The target is a nuclear transport factor 2 family protein from Flavobacteriales. Its binding site combines helices, strands and loops, and is rich in aromatic and aliphatic side chains interspersed with polar groups.

Target sequence: MKFKVLLLVGASIIFSCQKKSDNSKTEEIARKYFEVYSARADYNQMKSFYNDSVLYENVIQNTSLNKYESGYVLNTLFAFNDKDLAYENNQMFTVDEYISNDSMVVVNGHFNTYSYNGFQFSPMKFTTYLYFDENYKIKKQVDWFNYPIGDLIELYDLEQSKNIDVEK

Starting sequence of the 79-residue minibinder: MSDREFDVILNVPFGGGLEALKVRQAAEKLKTMEDPDERRALVENLYRKMKAADNEPSMDAVELLAEKHGVEVDFDAID

Backbone model:
Amino acid sequence: MKFKVLLLVGASIIFSCQKKSDNSKTEEIARKYFEVYSARADYNQMKSFYNDSVLYENVIQNTSLNKYESGYVLNTLFAFNDKDLAYENNQMFTVDEYISNDSMVVVNGHFNTYSYNGFQFSPMKFTTYLYFDENYKIKKQVDWFNYPIGDLIELYDLEQSKNIDVEK
Amino acid sequence: MSDREFDVILNVPFGGGLEALKVRQAAEKLKTMEDPDERRALVENLYRKMKAADNEPSMDAVELLAEKHGVEVDFDAID
Repeated sequence: MKFKVLLLVGASIIFSCQKKSDNSKTEEIARKYFEVYSARADYNQMKSFYNDSVLYENVIQNTSLNKYESGYVLNTLFAFNDKDLAYENNQMFTVDEYISNDSMVVVNGHFNTYSYNGFQFSPMKFTTYLYFDENYKIKKQVDWFNYPIGDLIELYDLEQSKNIDVEK
Repeated sequence: MSDREFDVILNVPFGGGLEALKVRQAAEKLKTMEDPDERRALVENLYRKMKAADNEPSMDAVELLAEKHGVEVDFDAID
């Protein structure tokens, strides 16, 4: 009786492990995506993950963009040249989990502690949805950023003290 | 808090928020500008600024801005 029960449990574990491979392609790409993005060093490699007609949505900003507006946002997301911004250990993200199927990945993580203009800010949790086309290029991306309210207030006060003039 | 300030604040973690704001401001100005020479100058000046800063992503955003608004610019001629 005990021997037969052990065999059944063992078979179930083996079966569950072997189903992993169906999701590995999209998850592999998403891992590389966040590795490259987190290093904040290679705009052209970041562009290479996307198809030409990618749609972008930022849920907190309540935006859903056509091709042109997605291009504006995605290009500025990868403008890794703000000298007033620095991430701890030069790593923008820590990813907590990937949840994937053959055509999409949901990624949960946080922005690491960062400094801006000499002030330090908290990690910010995020969720990102990456939807892939048949060539495994991102055709749609949805971002949820959980901005800490206290940090938004501090950033507002900091930007007011700088008297930022975007017309310059 | 103005919409401009809010957009800057939300984009701080990414490092590109000010440039995105400049492109959006140019897009708003272009909606009411009628003179083709002024429209072209706006786009060219913005591109020249981004190029001087070696900001390749923002240069790409300005090219998309020109395309969306039908502004004819010879970007290869901009130093």

At the outset, binder helix 1 meets a largely hydrophobic region that includes target Phe111, Tyr114, Phe145 and Tyr147, while helices 2 and 4 lie against the surface around target Tyr72. All structures and effects on binding described here are computational estimates that have not been tested by experiment. Each design is made from, and compared with, the best one so far, called the working design.

## Design 1: Ala61→Glu

Ala61, in binder helix 4, rests against target Tyr72 and Asn75. Its replacement with glutamate is predicted to be deleterious, and the starting sequence remains the working design. The complex cannot be modeled with confidence; a longer, charged side chain may fit poorly so close to the target.

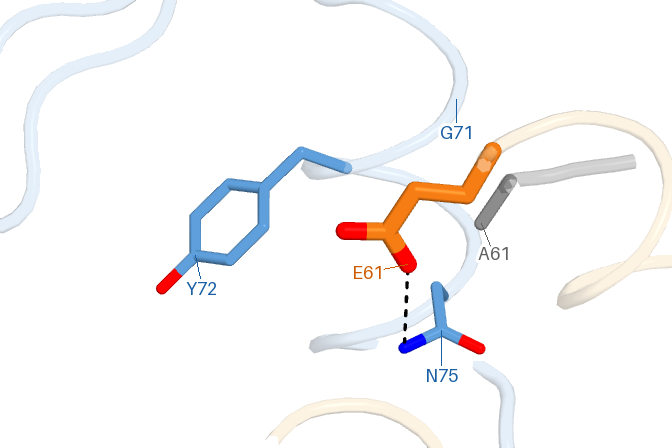
Ala61→Glu, with the old side chain in gray, the new one in orange and target Gly71, Tyr72 and Asn75 in blue. In every panel, a dashed line is a polar contact in that particular model; some don't hold up in repeat predictions, and the text doesn't count them.

## Design 2: Met1→Phe + Lys68→Arg

The binder's N-terminal Met1 touches target Tyr156, while Lys68 in helix 4 contacts target Tyr68 and forms a salt bridge with target Glu69. Together the replacements are predicted to be beneficial, and both enter the working design. Phe1 stays on target Tyr156, Arg68 keeps the tyrosine contact without the salt bridge, and binder Pro13 gains contact with target Tyr147. Aromatic packing at position 1 may help, but neither replacement is tested alone.

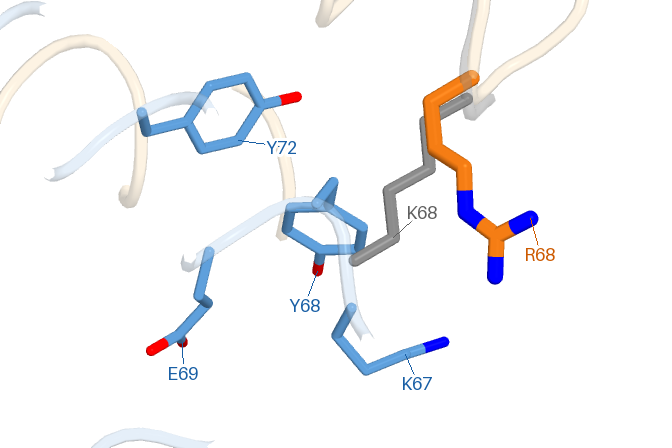
Lys68→Arg beside target Lys67, Tyr68, Glu69 and Tyr72.

## Design 3: Asn55→Phe + Arg68→Gln

Binder Asn55, in a loop, only grazes target Asn81, and binder Arg68 lies against target Tyr68. This pair is predicted to be deleterious and is dropped. No reliable binding arrangement emerges, so contacts cannot show which replacement is responsible.

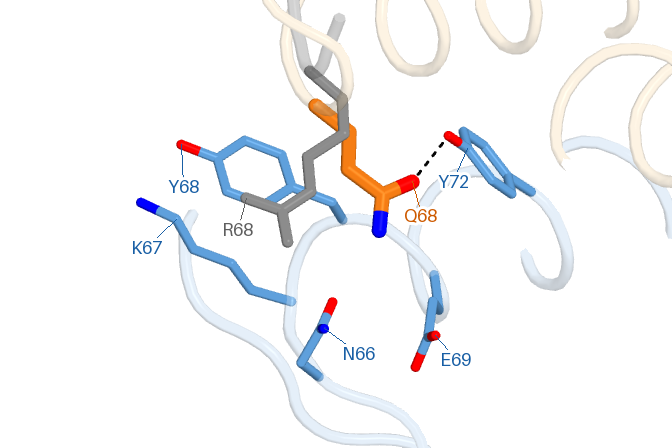
Arg68→Gln with target Asn66, Lys67, Tyr68, Glu69 and Tyr72.

## Design 4: Gly16→Ala

Gly16 in binder helix 2 makes marginal contact with target Thr76, Ala79 and Asp82. Adding a methyl group here is predicted to be strongly deleterious, so glycine stays. The binder's placement becomes uncertain. Glycine may permit a close approach or a backbone conformation that alanine cannot match.

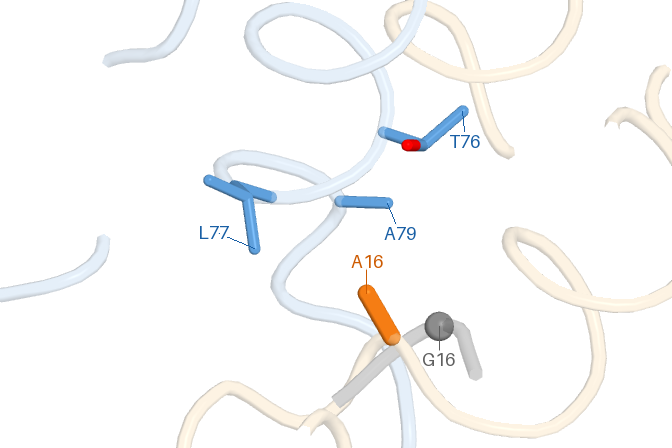
Gly16→Ala near target Thr76, Leu77 and Ala79.

## Design 5: Val12→Thr

In binder helix 1, Val12 sits against target Tyr116 and Leu155. Threonine is predicted to be strongly deleterious and is not retained. The model gives no dependable pose. Because the two side chains are similar in shape, the likely cost is placing a hydroxyl where a methyl group served a hydrophobic contact.

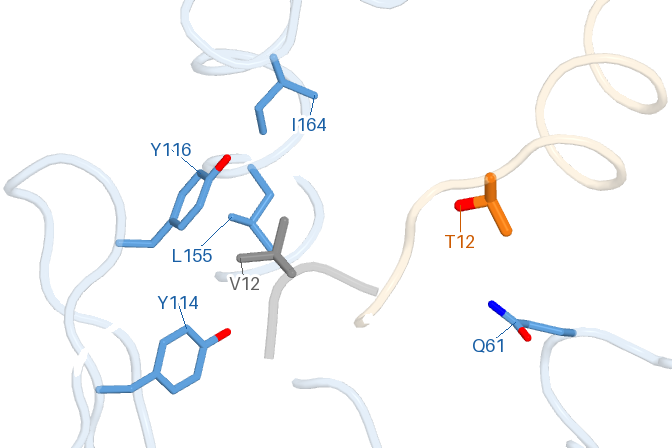
Val12→Thr, superimposed on the earlier design's pose, with target Gln61, Tyr114, Tyr116, Leu155 and Ile164.

## Design 6: Pro57→Met

Pro57, near the start of binder helix 4, contacts target Tyr43, Asn75 and Phe78. The change to methionine is predicted to be strongly deleterious, leaving the working design as it is. No confident complex results. A flexible chain may be a poor substitute for a compact ring that also restrains the backbone.

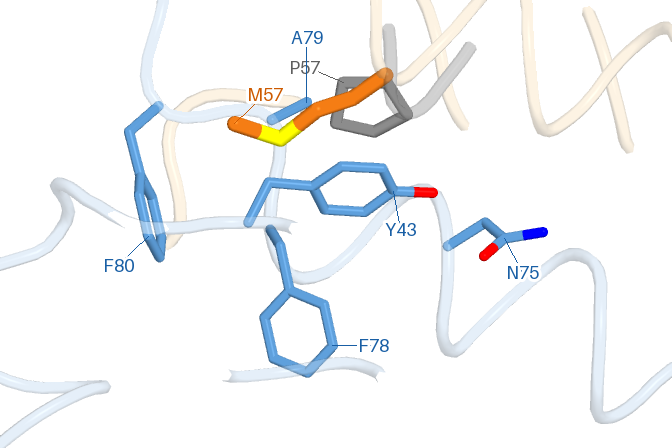
Pro57→Met among target Tyr43, Asn75, Phe78, Ala79 and Phe80.

## Design 7: Pro57→Leu

Leucine offers a branched alternative to the same binder proline, which touches target Tyr43, Asn75 and Phe78. It too is predicted to be strongly deleterious and is set aside. The pose is again unresolved, suggesting that hydrophobicity alone does not replace proline's shape or rigidity.

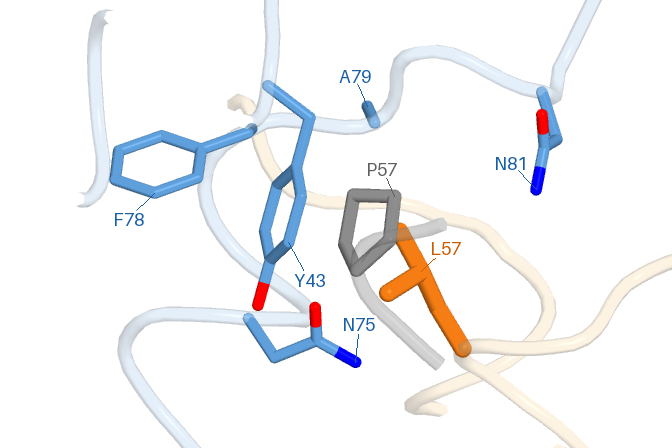
Pro57→Leu among target Tyr43, Asn75, Phe78, Ala79 and Asn81.

## Design 8: Phe14→His

Phe14 of binder helix 1 nestles among target Leu77, Met92, Phe111 and Phe145 and has a backbone hydrogen bond with target Arg40. Histidine is predicted to be deleterious, so phenylalanine is kept. His14 loses the interactions with target Met92 and Arg40, and binder Pro13 parts from target Tyr147. The smaller, more polar ring probably fills this hydrophobic pocket less well.

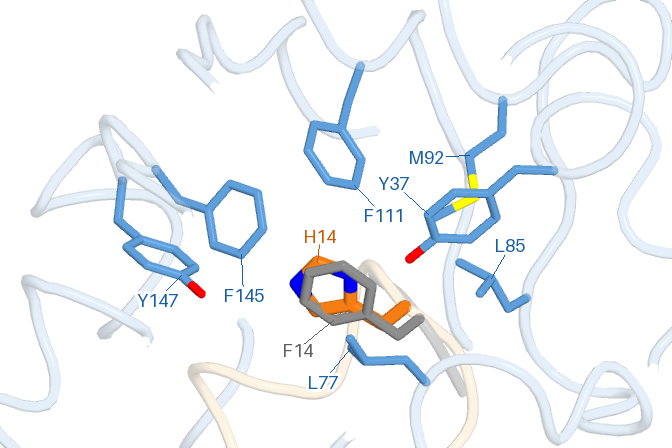
Phe14→His with target residues including Leu77, Met92, Phe111 and Phe145.

## Design 9: Pro13→Leu

Binder Pro13, also in helix 1, contacts target Phe111, Tyr114, Met124 and Tyr147 and makes a backbone hydrogen bond to target Tyr87. Replacing it with leucine is predicted to be strongly deleterious, and proline remains. The variant cannot be placed reliably. The proline ring may provide a fit and local backbone geometry that an open side chain does not reproduce.

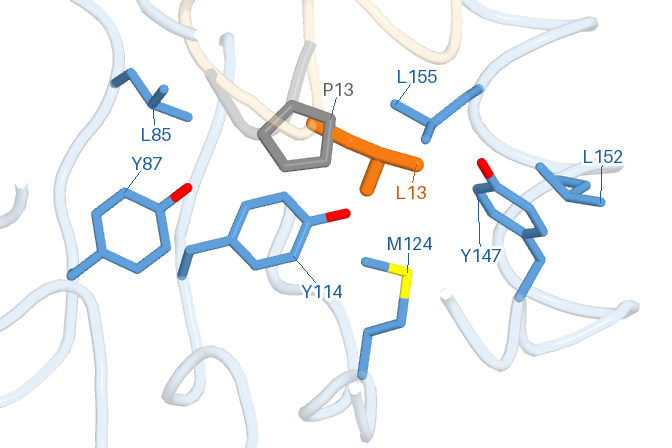
Pro13→Leu with target residues including Tyr87, Tyr114, Met124 and Tyr147.

## Design 10: Ala61→Ser

In the working design, binder Ala61 only brushes target Tyr72 and Asn75. Serine is predicted to be strongly beneficial and is carried forward. Ser61 forms a hydrogen bond with target Asn75, and binder Glu67 gains a salt bridge to target Lys67. Taken with the glutamate result, this suggests that the position suits a small, neutral hydrogen-bonding group.

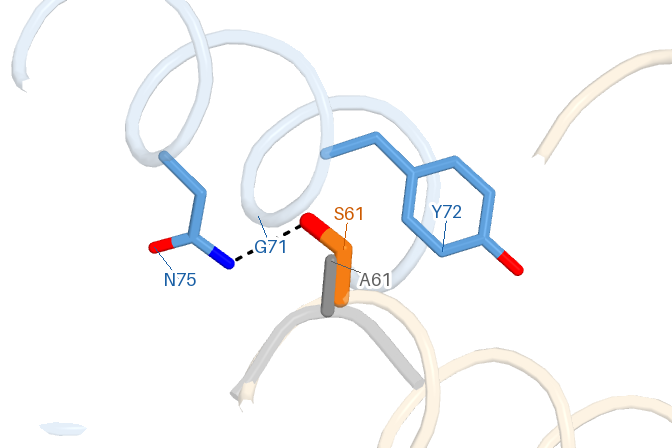
Ala61→Ser beside target Gly71, Tyr72 and Asn75.

## Design 11: Ala20→Leu

Ala20 in binder helix 2 touches target Thr76. Leucine at this position is predicted to be beneficial and joins the working design. It reaches target Tyr72 and Val73 as well as Thr76, probably covering nonpolar surface that alanine leaves open. Elsewhere, binder Arg24 gains a salt bridge to target Glu69, binder Pro57 a backbone hydrogen bond to target Asn75, and binder Ser61 a contact with target Tyr72.

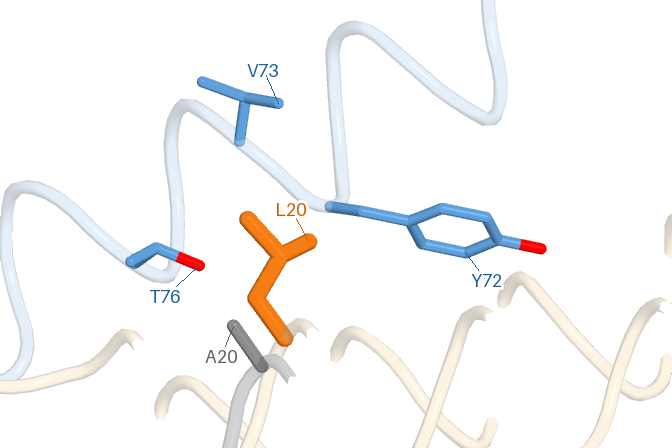
Ala20→Leu facing target Tyr72, Val73 and Thr76.

## Design 12: Leu10→Phe + Pro13→Ile

Leu10 in binder helix 1 contacts target Gln61 and Tyr147, with a backbone hydrogen bond to the latter. Binder Pro13 lies against target Phe111, Tyr114 and Met124. The double replacement is predicted to be strongly deleterious and is discarded.

Phe10 shifts to target Val73 and Leu77, while Ile13 moves to target Tyr147 and Leu155 but keeps the backbone bond to target Tyr87. Binder Ile9, Asn11 and Phe14 each lose an interaction. Helix 1 appears to be reseated, an effect that cannot be assigned to either replacement alone.

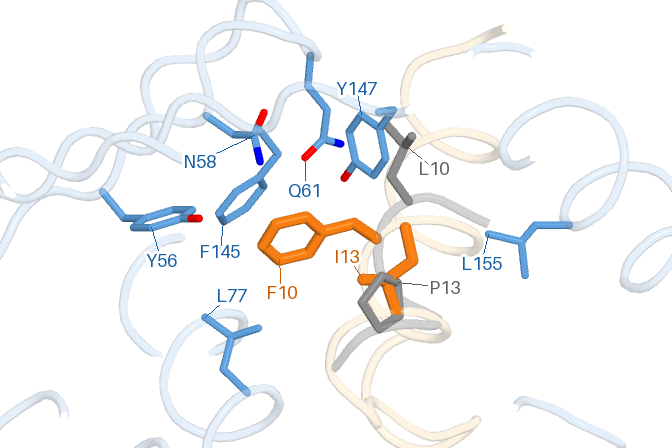
Leu10→Phe + Pro13→Ile with target residues including Gln61, Leu77, Tyr147 and Leu155.

## Design 13: Pro13→Arg

Here a long, charged side chain replaces the binder proline that contacts target Phe111, Tyr114 and Met124. The effect is predicted to be strongly deleterious, and the working design is unchanged. Arg13 adds a hydrogen bond to target Tyr114 and a salt bridge to target Asp151, but loses target Phe111. Binder Leu10 also gives up its packing and backbone bond with target Tyr147. The new polar interactions apparently fail to offset the disturbed fit of helix 1.

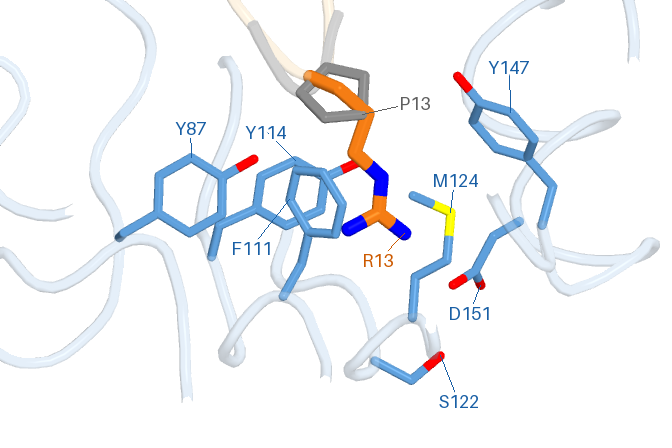
Pro13→Arg with target residues including Tyr87, Phe111, Tyr114, Met124 and Asp151.

## Design 14: Val8→Ile + Pro57→Trp

Val8 in binder helix 1 touches target Glu159. Binder Pro57 now contacts target Tyr43, Asn75, Phe78 and Ala79, with a backbone bond to Asn75. In combination, the replacements are predicted to be deleterious, and neither is adopted.

Ile8 keeps the same partner. Trp57 reaches target Thr76 and hydrogen-bonds to target Asn81, but loses target Phe78 and the backbone bond; binder Phe14 also loses its bond to target Arg40. The earlier results at position 57 make loss of proline a plausible cause, although Ile8 is not tested separately.

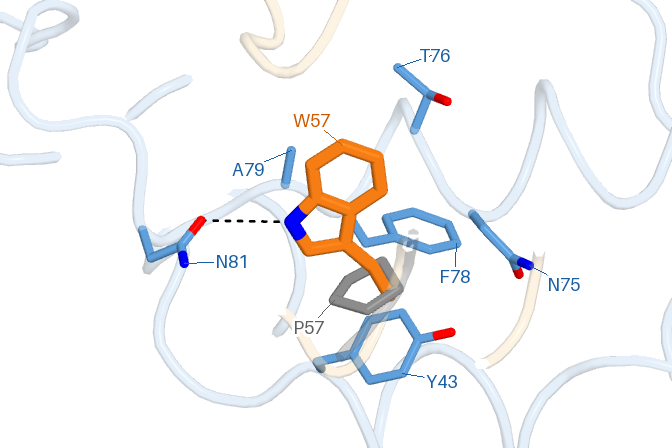
Pro57→Trp among target Tyr43, Asn75, Thr76, Phe78, Ala79 and Asn81.

## Design 15: Phe14→Leu + Asp54→Tyr

Binder Phe14 occupies the pocket formed by target Leu77, Met92, Phe111 and Phe145, while Asp54, in a binder loop, has a backbone hydrogen bond with target Asn81. Changing both is predicted to be strongly deleterious, so both original residues stay.

Leu14, like histidine, loses target Met92 and Arg40, and Tyr54 finds no consistent partner. Binder Asn11, Pro13 and Pro57 also lose interactions. An underfilled pocket and an altered loop may both contribute.

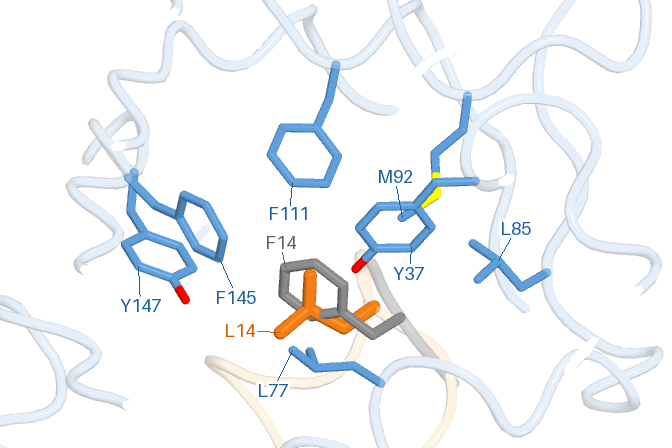
Phe14→Leu with target residues including Leu77, Met92, Phe111 and Phe145.

## Design 16: Leu20→Val

Binder Leu20 spans target Tyr72, Val73 and Thr76. Shortening it to valine is predicted to be deleterious, and leucine is retained. Val20 no longer reaches target Val73, and binder Pro57 loses target Phe78 and Ala79, although binder Asp7 and Asn11 gain hydrogen bonds to target Gln61 and Thr76, respectively. Leucine's longer reach probably explains its advantage over both alanine and valine.

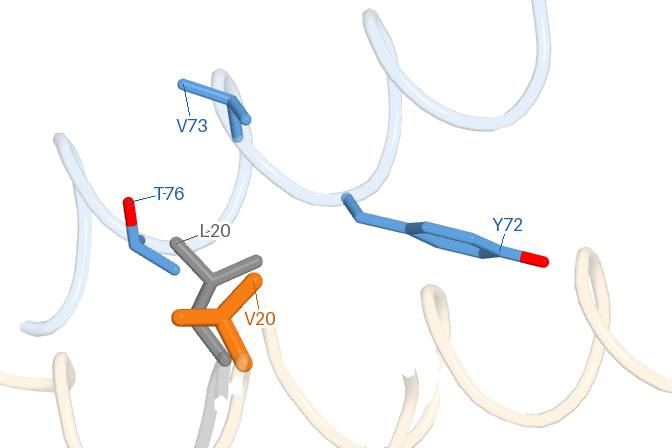
Leu20→Val facing target Tyr72, Val73 and Thr76.

## Resulting design and target preferences

The best design overall is design 11, which carries Met1→Phe + Ala20→Leu + Ala61→Ser + Lys68→Arg. Relative to the start, this set is predicted to be strongly beneficial, and the interface is modeled with confidence. In this model, binder Arg68 does form a salt bridge with target Glu69.

Final sequence: FSDREFDVILNVPFGGGLELLKVRQAAEKLKTMEDPDERRALVENLYRKMKAADNEPSMDSVELLAERHGVEVDFDAID

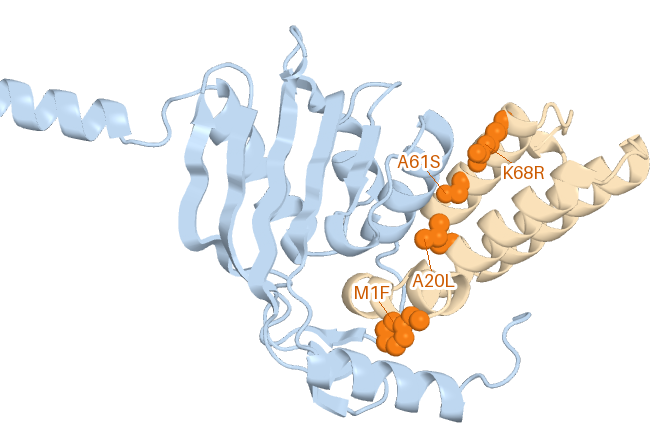
The whole final complex, with the target in pale blue, the binder in pale orange and side chains that differ from the start as orange spheres.

The predictions favor a closely fitted hydrophobic helix 1 in the binder. Leu10 lies against target Tyr147, a nonpolar Val12 against target Tyr116 and Leu155, and a compact Pro13 against target Phe111, Tyr114 and Met124. Phe14 supplies an aromatic ring large enough to reach target Met92.

Around target Tyr72 and Asn75, they favor a binder with glycine at 16, an aliphatic side chain with leucine's reach at 20, proline at 57 and a small hydrogen-bonding serine at 61. Binder Arg24, Asp60, Glu67 and Arg68 add modeled salt bridges whose individual value is untested, and Phe1 and Arg68 are supported only as a pair.

The predictions argue against replacing either interface proline, adding a side chain at 16, introducing polarity at 12 or 14, or placing a long acidic residue at 61. New contacts appear most useful when they leave the existing hydrophobic packing and backbone hydrogen bonds intact.